# Designing a minibinder for an archaeal tetraphosphatase

The target is bis(5'-nucleosyl)-tetraphosphatase [asymmetrical] from a Thermoplasmata archaeon.

Target sequence: MKPGTLPFRADAPIVPELSAGAVVVYEPSGEFLLIHLADEDRWCLPKGHVDPGESLAQAARREIVEETGIDSVDLREEIGEIAYRFYRPREGSNVLKTAIYFLAYTPTRSVRLEPIFDRHAWLAPEEALSTVTYETDRTVVARARDRVRSPRSPGRPSGPARP

Starting binder: QNPKQLKFQIKIIVVILKRVNNFEYEDLKELIKYVEKKLSGFSKEAMKKFREQLEKAIESAKDKGNPKNAEKAEAAKLLLELLMSMLKELKK

In silico complex, binder last:
Amino acid sequence: MKPGTLPFRADAPIVPELSAGAVVVYEPSGEFLLIHLADEDRWCLPKGHVDPGESLAQAARREIVEETGIDSVDLREEIGEIAYRFYRPREGSNVLKTAIYFLAYTPTRSVRLEPIFDRHAWLAPEEALSTVTYETDRTVVARARDRVRSPRSPGRPSGPARP
Amino acid sequence: QNPKQLKFQIKIIVVILKRVNNFEYEDLKELIKYVEKKLSGFSKEAMKKFREQLEKAIESAKDKGNPKNAEKAEAAKLLLELLMSMLKELKK
Repeated sequence: MKPGTLPFRADAPIVPELSAGAVVVYEPSGEFLLIHLADEDRWCLPKGHVDPGESLAQAARREIVEETGIDSVDLREEIGEIAYRFYRPREGSNVLKTAIYFLAYTPTRSVRLEPIFDRHAWLAPEEALSTVTYETDRTVVARARDRVRSPRSPGRPSGPARP
Repeated sequence: QNPKQLKFQIKIIVVILKRVNNFEYEDLKELIKYVEKKLSGFSKEAMKKFREQLEKAIESAKDKGNPKNAEKAEAAKLLLELLMSMLKELKK
């Protein structure tokens, strides 16, 4: 369960929710983008709900533009997903939420944040890992770090060295 | 309710199910309840068949080395098959 959420209630209906987001990488330096949600004092990744008619990739790209102003991204593969459950009192619903994250590269560091975010940071992967607030988001950042450190095997590096 | 909204709801659930390894089995059970509540009226025969298949799969899983994981995998497979059949019907 994520911090600051309420547990499921037996008498409330379930509502599945789907979000998409990204680990955005500044291609020249390999730094990761984190954005800060002021009201929650939370360092996080760009992410938002998938709208009707959108693919996961379309939603992730749209949320990057909306939340950070970065419209020049090379959206790559999915690198991680998180799932969690919480009760939403305003709607009286138990939410079963899934968020799918892509790896995305950009040639720009220029950020124009949606007003709900008060600041951003471009961080080396290890710094991003220690900075992101939620444990579940940390898992996604770790997978992105591992992917960019080993962008490809020239056929065998981890396999032959291991077994 | 309307076919477009129903199709979107089914597609969301299908995406979620393809990530079943990220779910606890309890979360999958709650998702099954959602499908039963929201979608059973669409195809009562398909839902009845799904429940029969699920009961058989649960019983078969009791003899596996990790019954909860076997049950989760089979339940997710059956639910996905049900939802894909509903999407096929909605294309007609």

Nothing here is measured in a lab: every structure and every outcome is a computed prediction.

## Helix 2 and the target's I14–P16 strand

The first variant, with binder mutations E30N and E74A, is predicted to associate with the target more readily than the starting design. On helix 2, N30 rests against the target's I14, as E30 did, while position 74 on helix 4 has no lasting contact. Removing negative charge may help, but the contacts don't explain the gain. This variant becomes the reference, the design that the next mutations build on.

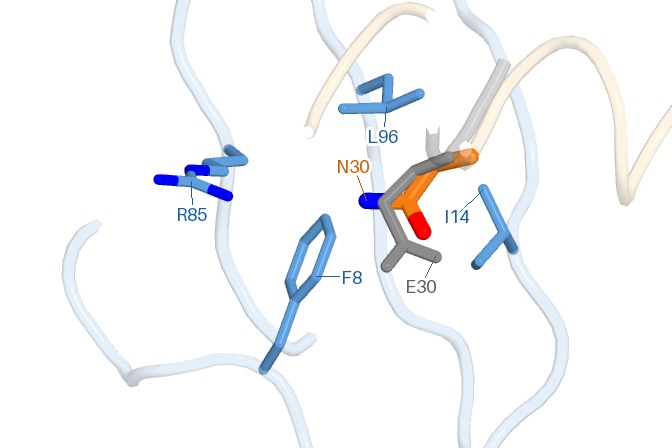
E30N near target I14, R85 and L96, with the old side chain gray, the new one orange and target residues blue. In every panel, a dashed line is a polar contact in that particular model; the text follows the consensus of the predictions, so the two can differ.

L31I appears, in the prediction, to impair binding severely. The binder's L31 nestles against the target's P16 and L96, whereas the isoleucine version cannot be placed reliably. The two side chains are equally large and both hydrophobic, so shape probably matters here.

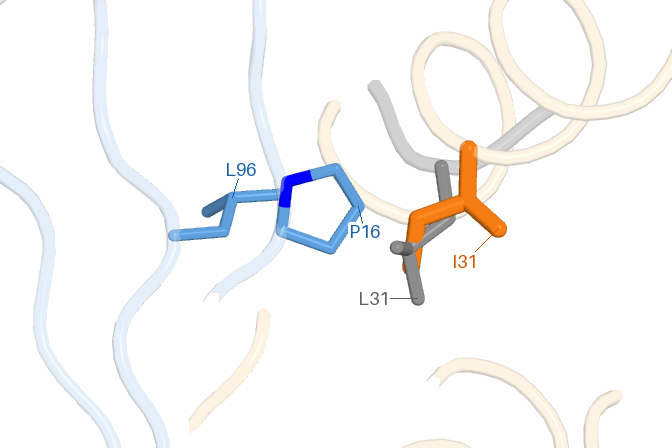
L31I beside target P16 and L96.

Should L31M be adopted, the target is expected to be held more weakly. Methionine still reaches the target's L96 but loses P16, again suggesting a site fitted to leucine. L31 stays.

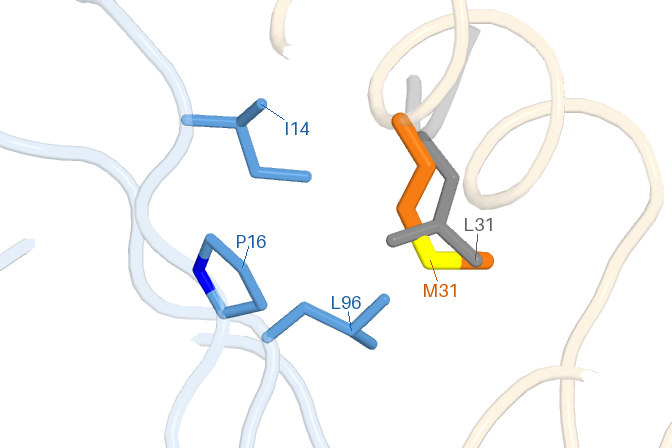
L31M with target I14, P16 and L96.

## Helix 1 and its neighbors

The F8M, E26R, K33E variant is predicted to associate far less readily than the reference, and has no dependable binding mode. The binder's F8, on helix 1, lies against the target's V50–P52 loop, while E26 and K33 make no lasting contact. Losing the flat ring is a plausible cause, though the charge reversals could contribute.

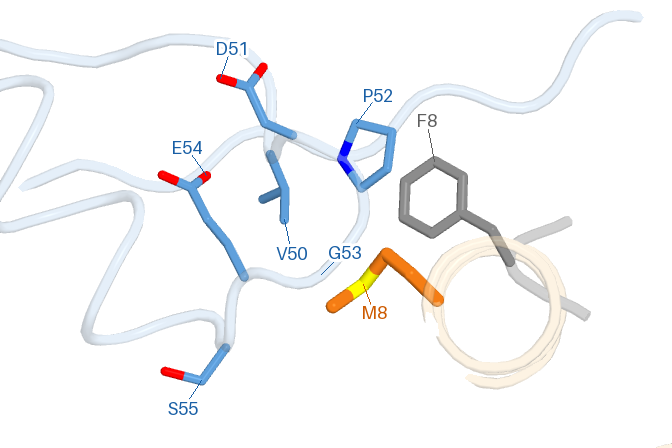
F8M beside the target's V50–S55 stretch.

F8H with V20T and N22S appears to improve modelled binding. Histidine keeps a ring against the target's V50, D51 and P52 and adds a hydrogen bond to the V50 backbone, which phenylalanine's side chain cannot make. In the binder's loop, T20 stays free, while S22 gains a hydrogen bond to target E81. Binder K4 also picks up target P52, and binder I12 reaches target P16 and E17. The credit can't be divided, and all three mutations enter the reference.

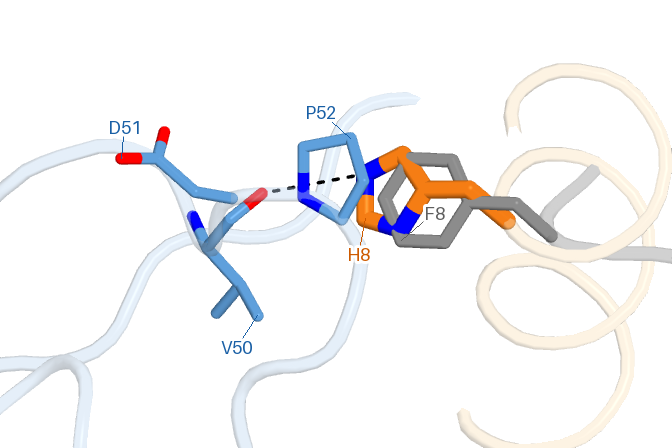
F8H with target V50, D51 and P52.

If R19Y and L31K are adopted, the predicted hold on the target is much weaker, with no trustworthy placement. The binder's R19, on helix 1, forms salt bridges with target E78 and E81 and leans on I100. Tyrosine gives up that charge, while lysine brings one into L31's hydrophobic site. Either could be costly.

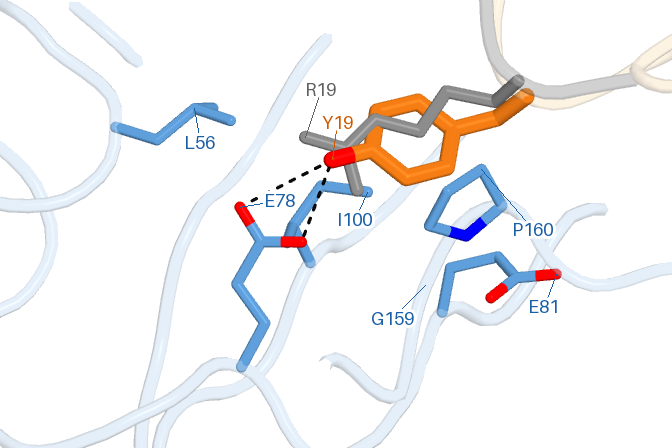
R19Y with target L56, E78, E81 and I100.

Together, I13F, V15A and E26R appear to cut computed binding sharply, leaving no convincing complex. Binder I13 and V15 touch target P16 and L18 respectively, so the first may now be too bulky and the second too small. E26R also puts a positive charge where the binder grazes target R85. None of these effects is isolated.

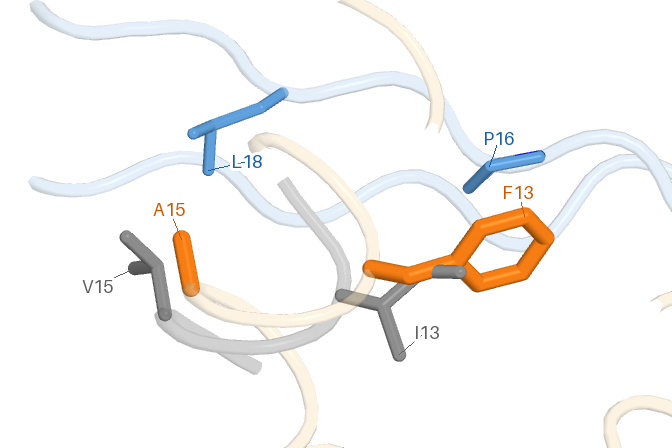
I13F and V15A near target P16 and L18.

The R19L, L31R variant is expected to associate far less readily, and its position on the target is unresolved. Leucine cannot form R19's salt bridges, and arginine is an unlikely partner for target P16 and L96. Swapping the two residues preserves composition but probably mismatches both sites.

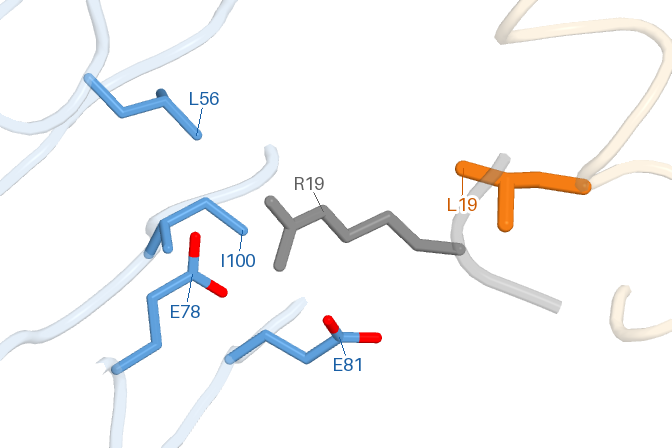
R19L laid onto the earlier design's pose, near target L56, E78, E81 and I100.

K4E with I12R appears to be a large setback for predicted binding. On helix 1, E4 loses K4's contact with target P52. Binder I12 covered target P16, E17 and L18, whereas R12 touches L18 and L56. The binder shifts, gaining contacts with target L18 and T98 but pulling its H8 away from target V50 and D51. A long, charged side chain may not fit at position 12, though K4E could share the blame.

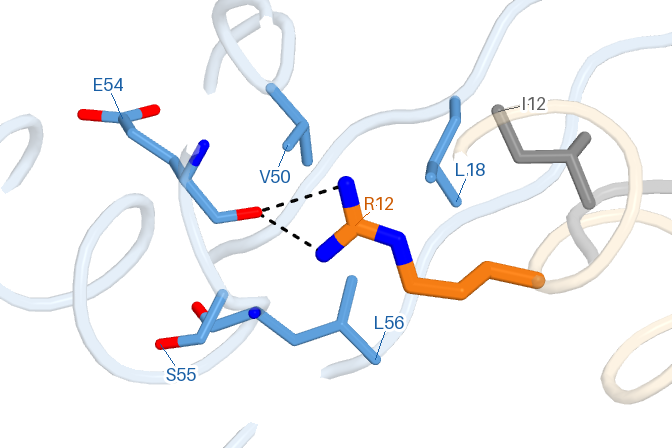
I12R near target L18, V50 and L56, with the old binder laid onto the new pose.

## Position 34 and the loop between the helices

Should Y34T be adopted, the target is predicted to be held much more weakly. The binder's Y34, on helix 2, covers target I14 and P16. Threonine stays on I14 and hydrogen-bonds to its backbone, but loses P16. Farther off, binder K4 and H8 lose packing against target P52 and V50. The new bond seems a poor trade for a ring against proline.

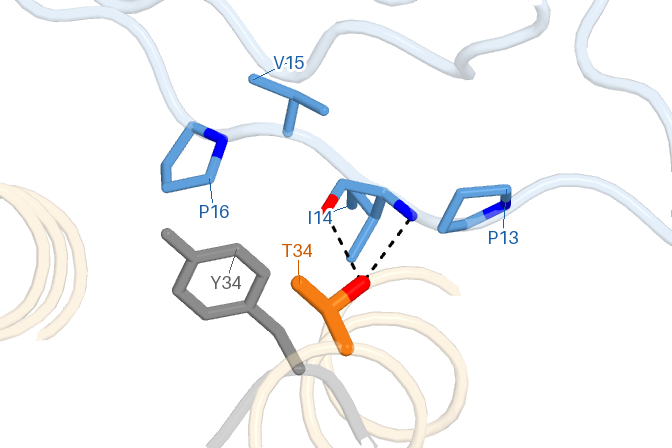
Y34T along target P13, I14, V15 and P16.

The S22E, Y34H variant is computed to associate less readily than the reference. H34 keeps a ring on target P16 and bonds to the I14 backbone, but no longer packs against I14. E22 trades serine's hydrogen bond with target E81 for contact with A83. The milder loss than with threonine fits a preference for a ring at 34, although S22E clouds the comparison.

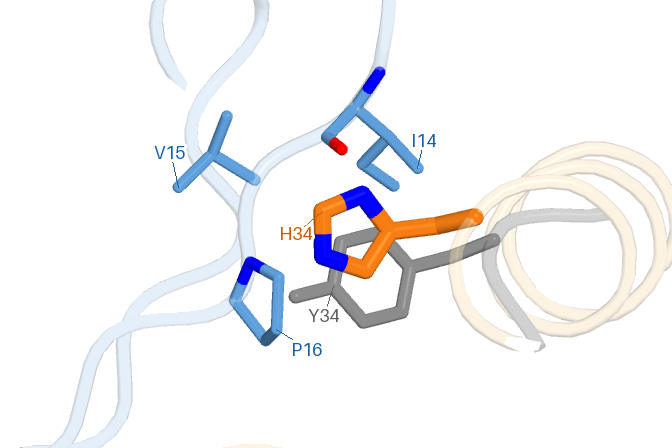
Y34H beside target I14, V15 and P16.

N21P appears to strengthen predicted binding. Like asparagine, proline only brushes target E81, but its neighbors rearrange: binder T20 now hydrogen-bonds to target T98, and binder F23 settles on target L96. Some contacts go, including the bond from binder S22 to target E81. Proline restricts the backbone and may hold this loop in a useful shape. N21P joins the reference.

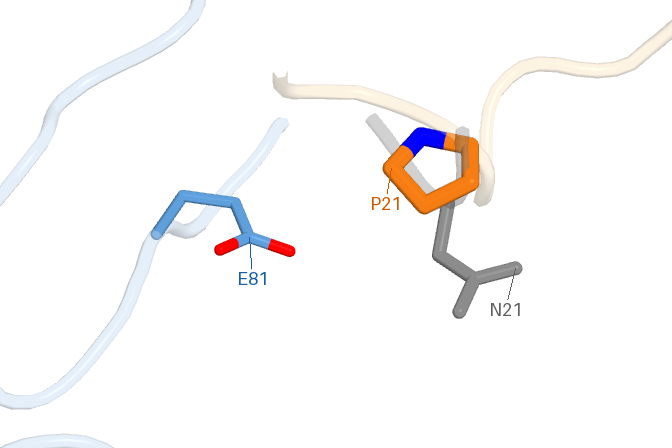
N21P next to target E81.

With L31M and Y34T adopted, the expected hold is far weaker, and no reliable complex emerges. Each mutation alone lost contact with target P16 in an earlier variant, so together they probably leave helix 2 with little grip on that proline.

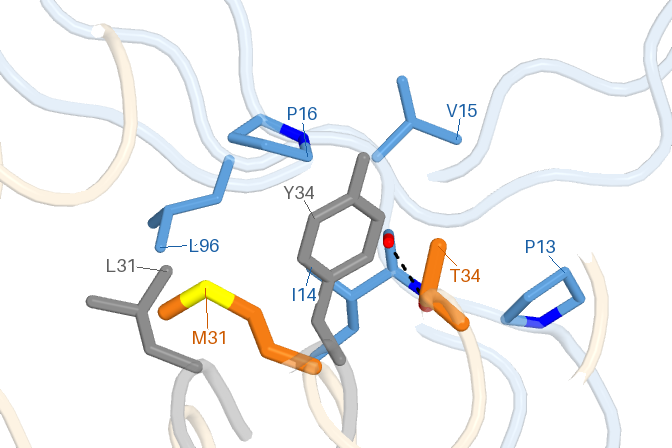
Y34T and L31M around target I14, P16 and L96.

## Around the target's E78, L96 and T98

The R19G, T20S, L31F variant is predicted to associate much less readily, with no clear binding mode. Glycine removes the salt bridge to target E78 and may loosen helix 1. Serine retains the hydroxyl that could bond to target T98, while phenylalanine may crowd target P16 and L96. Their separate costs are unknown.

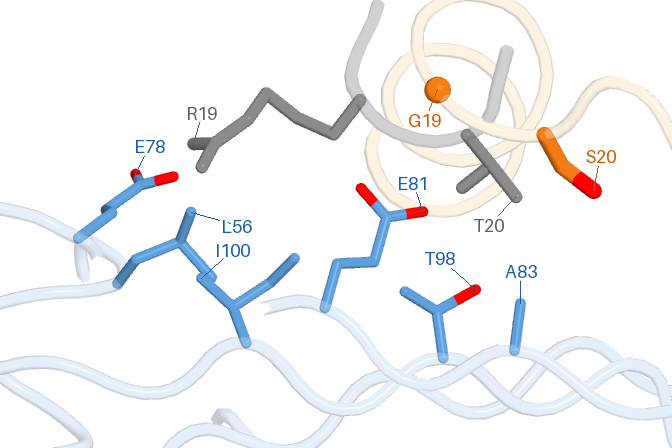
R19G and T20S near target E78, E81, T98 and I100.

R19Y, F23R and Y34W together appear to impair modelled binding greatly, and the binder finds no dependable position. The salt bridge to target E78 is again removed, a charge replaces the ring on target L96, and a larger ring must fit against target V15 and P16. Tryptophan can't be judged on its own here.

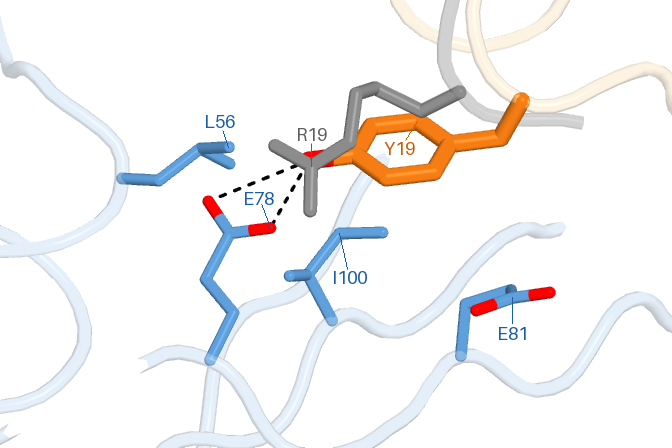
R19Y beside target L56, E78, E81 and I100.

Should I16V and P67A be adopted, the target is predicted to be held more tightly. On helix 1, the smaller V16 keeps target P16 and adds L96, while position 67 on helix 4 stays clear of the target. Binder P21 now lies against target E81 and I82, although binder D27 and L31 lose target L96. Valine may let the binder seat differently, but an indirect effect of P67A is also possible. Both are carried forward.

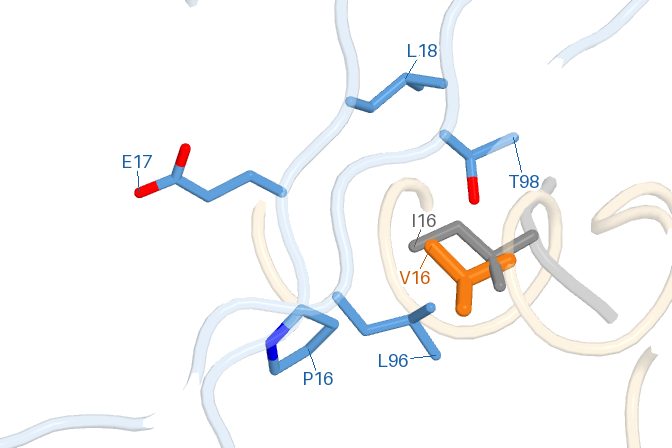
I16V among target P16, L18, L96 and T98.

## The edge of the interface

The Q9R, G65P variant is expected to associate less readily than the reference. Neither position, on helix 1 and in a later loop, has lasting target contact before or after. Yet binder V16 loses target P16 and L96, while binder T20 and D27 gain packing. The effect looks indirect, and the contacts don't reveal its cause.

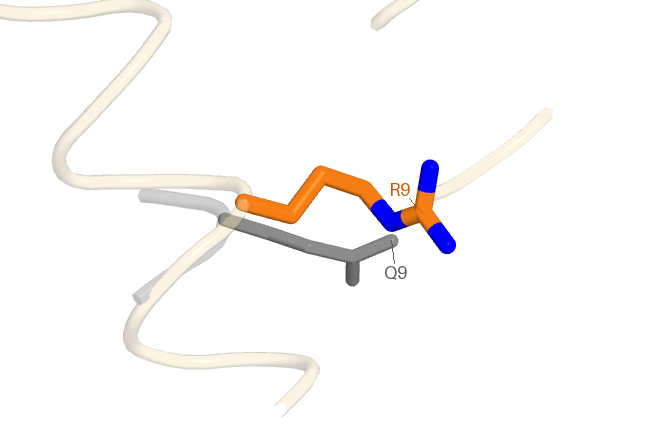
Q9R, with no target residue close enough to be drawn.

## What the target wants

The best design carries F8H, I16V, V20T, N21P, N22S, E30N, P67A and E74A, and its predicted binding is far better than the starting design's.

Final binder: QNPKQLKHQIKIIVVVLKRTPSFEYEDLKNLIKYVEKKLSGFSKEAMKKFREQLEKAIESAKDKGNAKNAEKAAAAKLLLELLMSMLKELKK

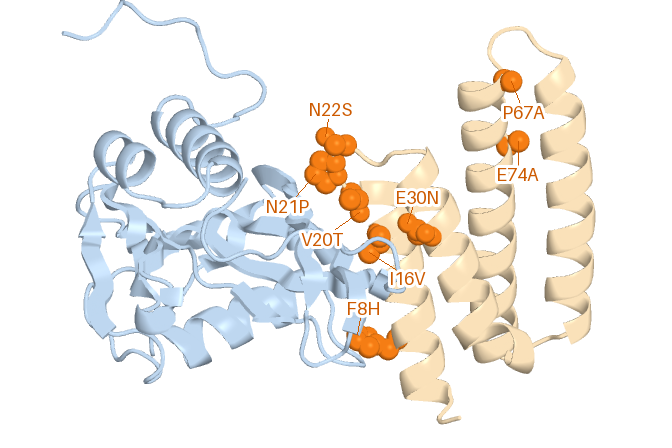
The whole final complex, with the target pale blue, the binder pale orange and side chains that differ from the start as orange spheres.

The predictions favor a close hydrophobic fit around the target's I14–L18 strand, especially P16, supplied by binder I12, V15, V16, L31 and Y34. The firmest evidence is for leucine at 31 and tyrosine at 34, where single substitutions cost predicted binding.

Polar contacts flank that patch. The favored design has a ring that can hydrogen-bond at 8, facing target V50, and arginine at 19, facing target E78 and E81, though neither is tested alone. Binder D27 pairs with target R85. In the loop, proline is favored at 21, with binder T20 bonding to target T98, the S22 backbone to target R85, and F23 covering target L96.

The predictions argue against charges at the binder's hydrophobic contacts, against reshaping L31 or removing R19, and against trading Y34's packing for a hydrogen bond.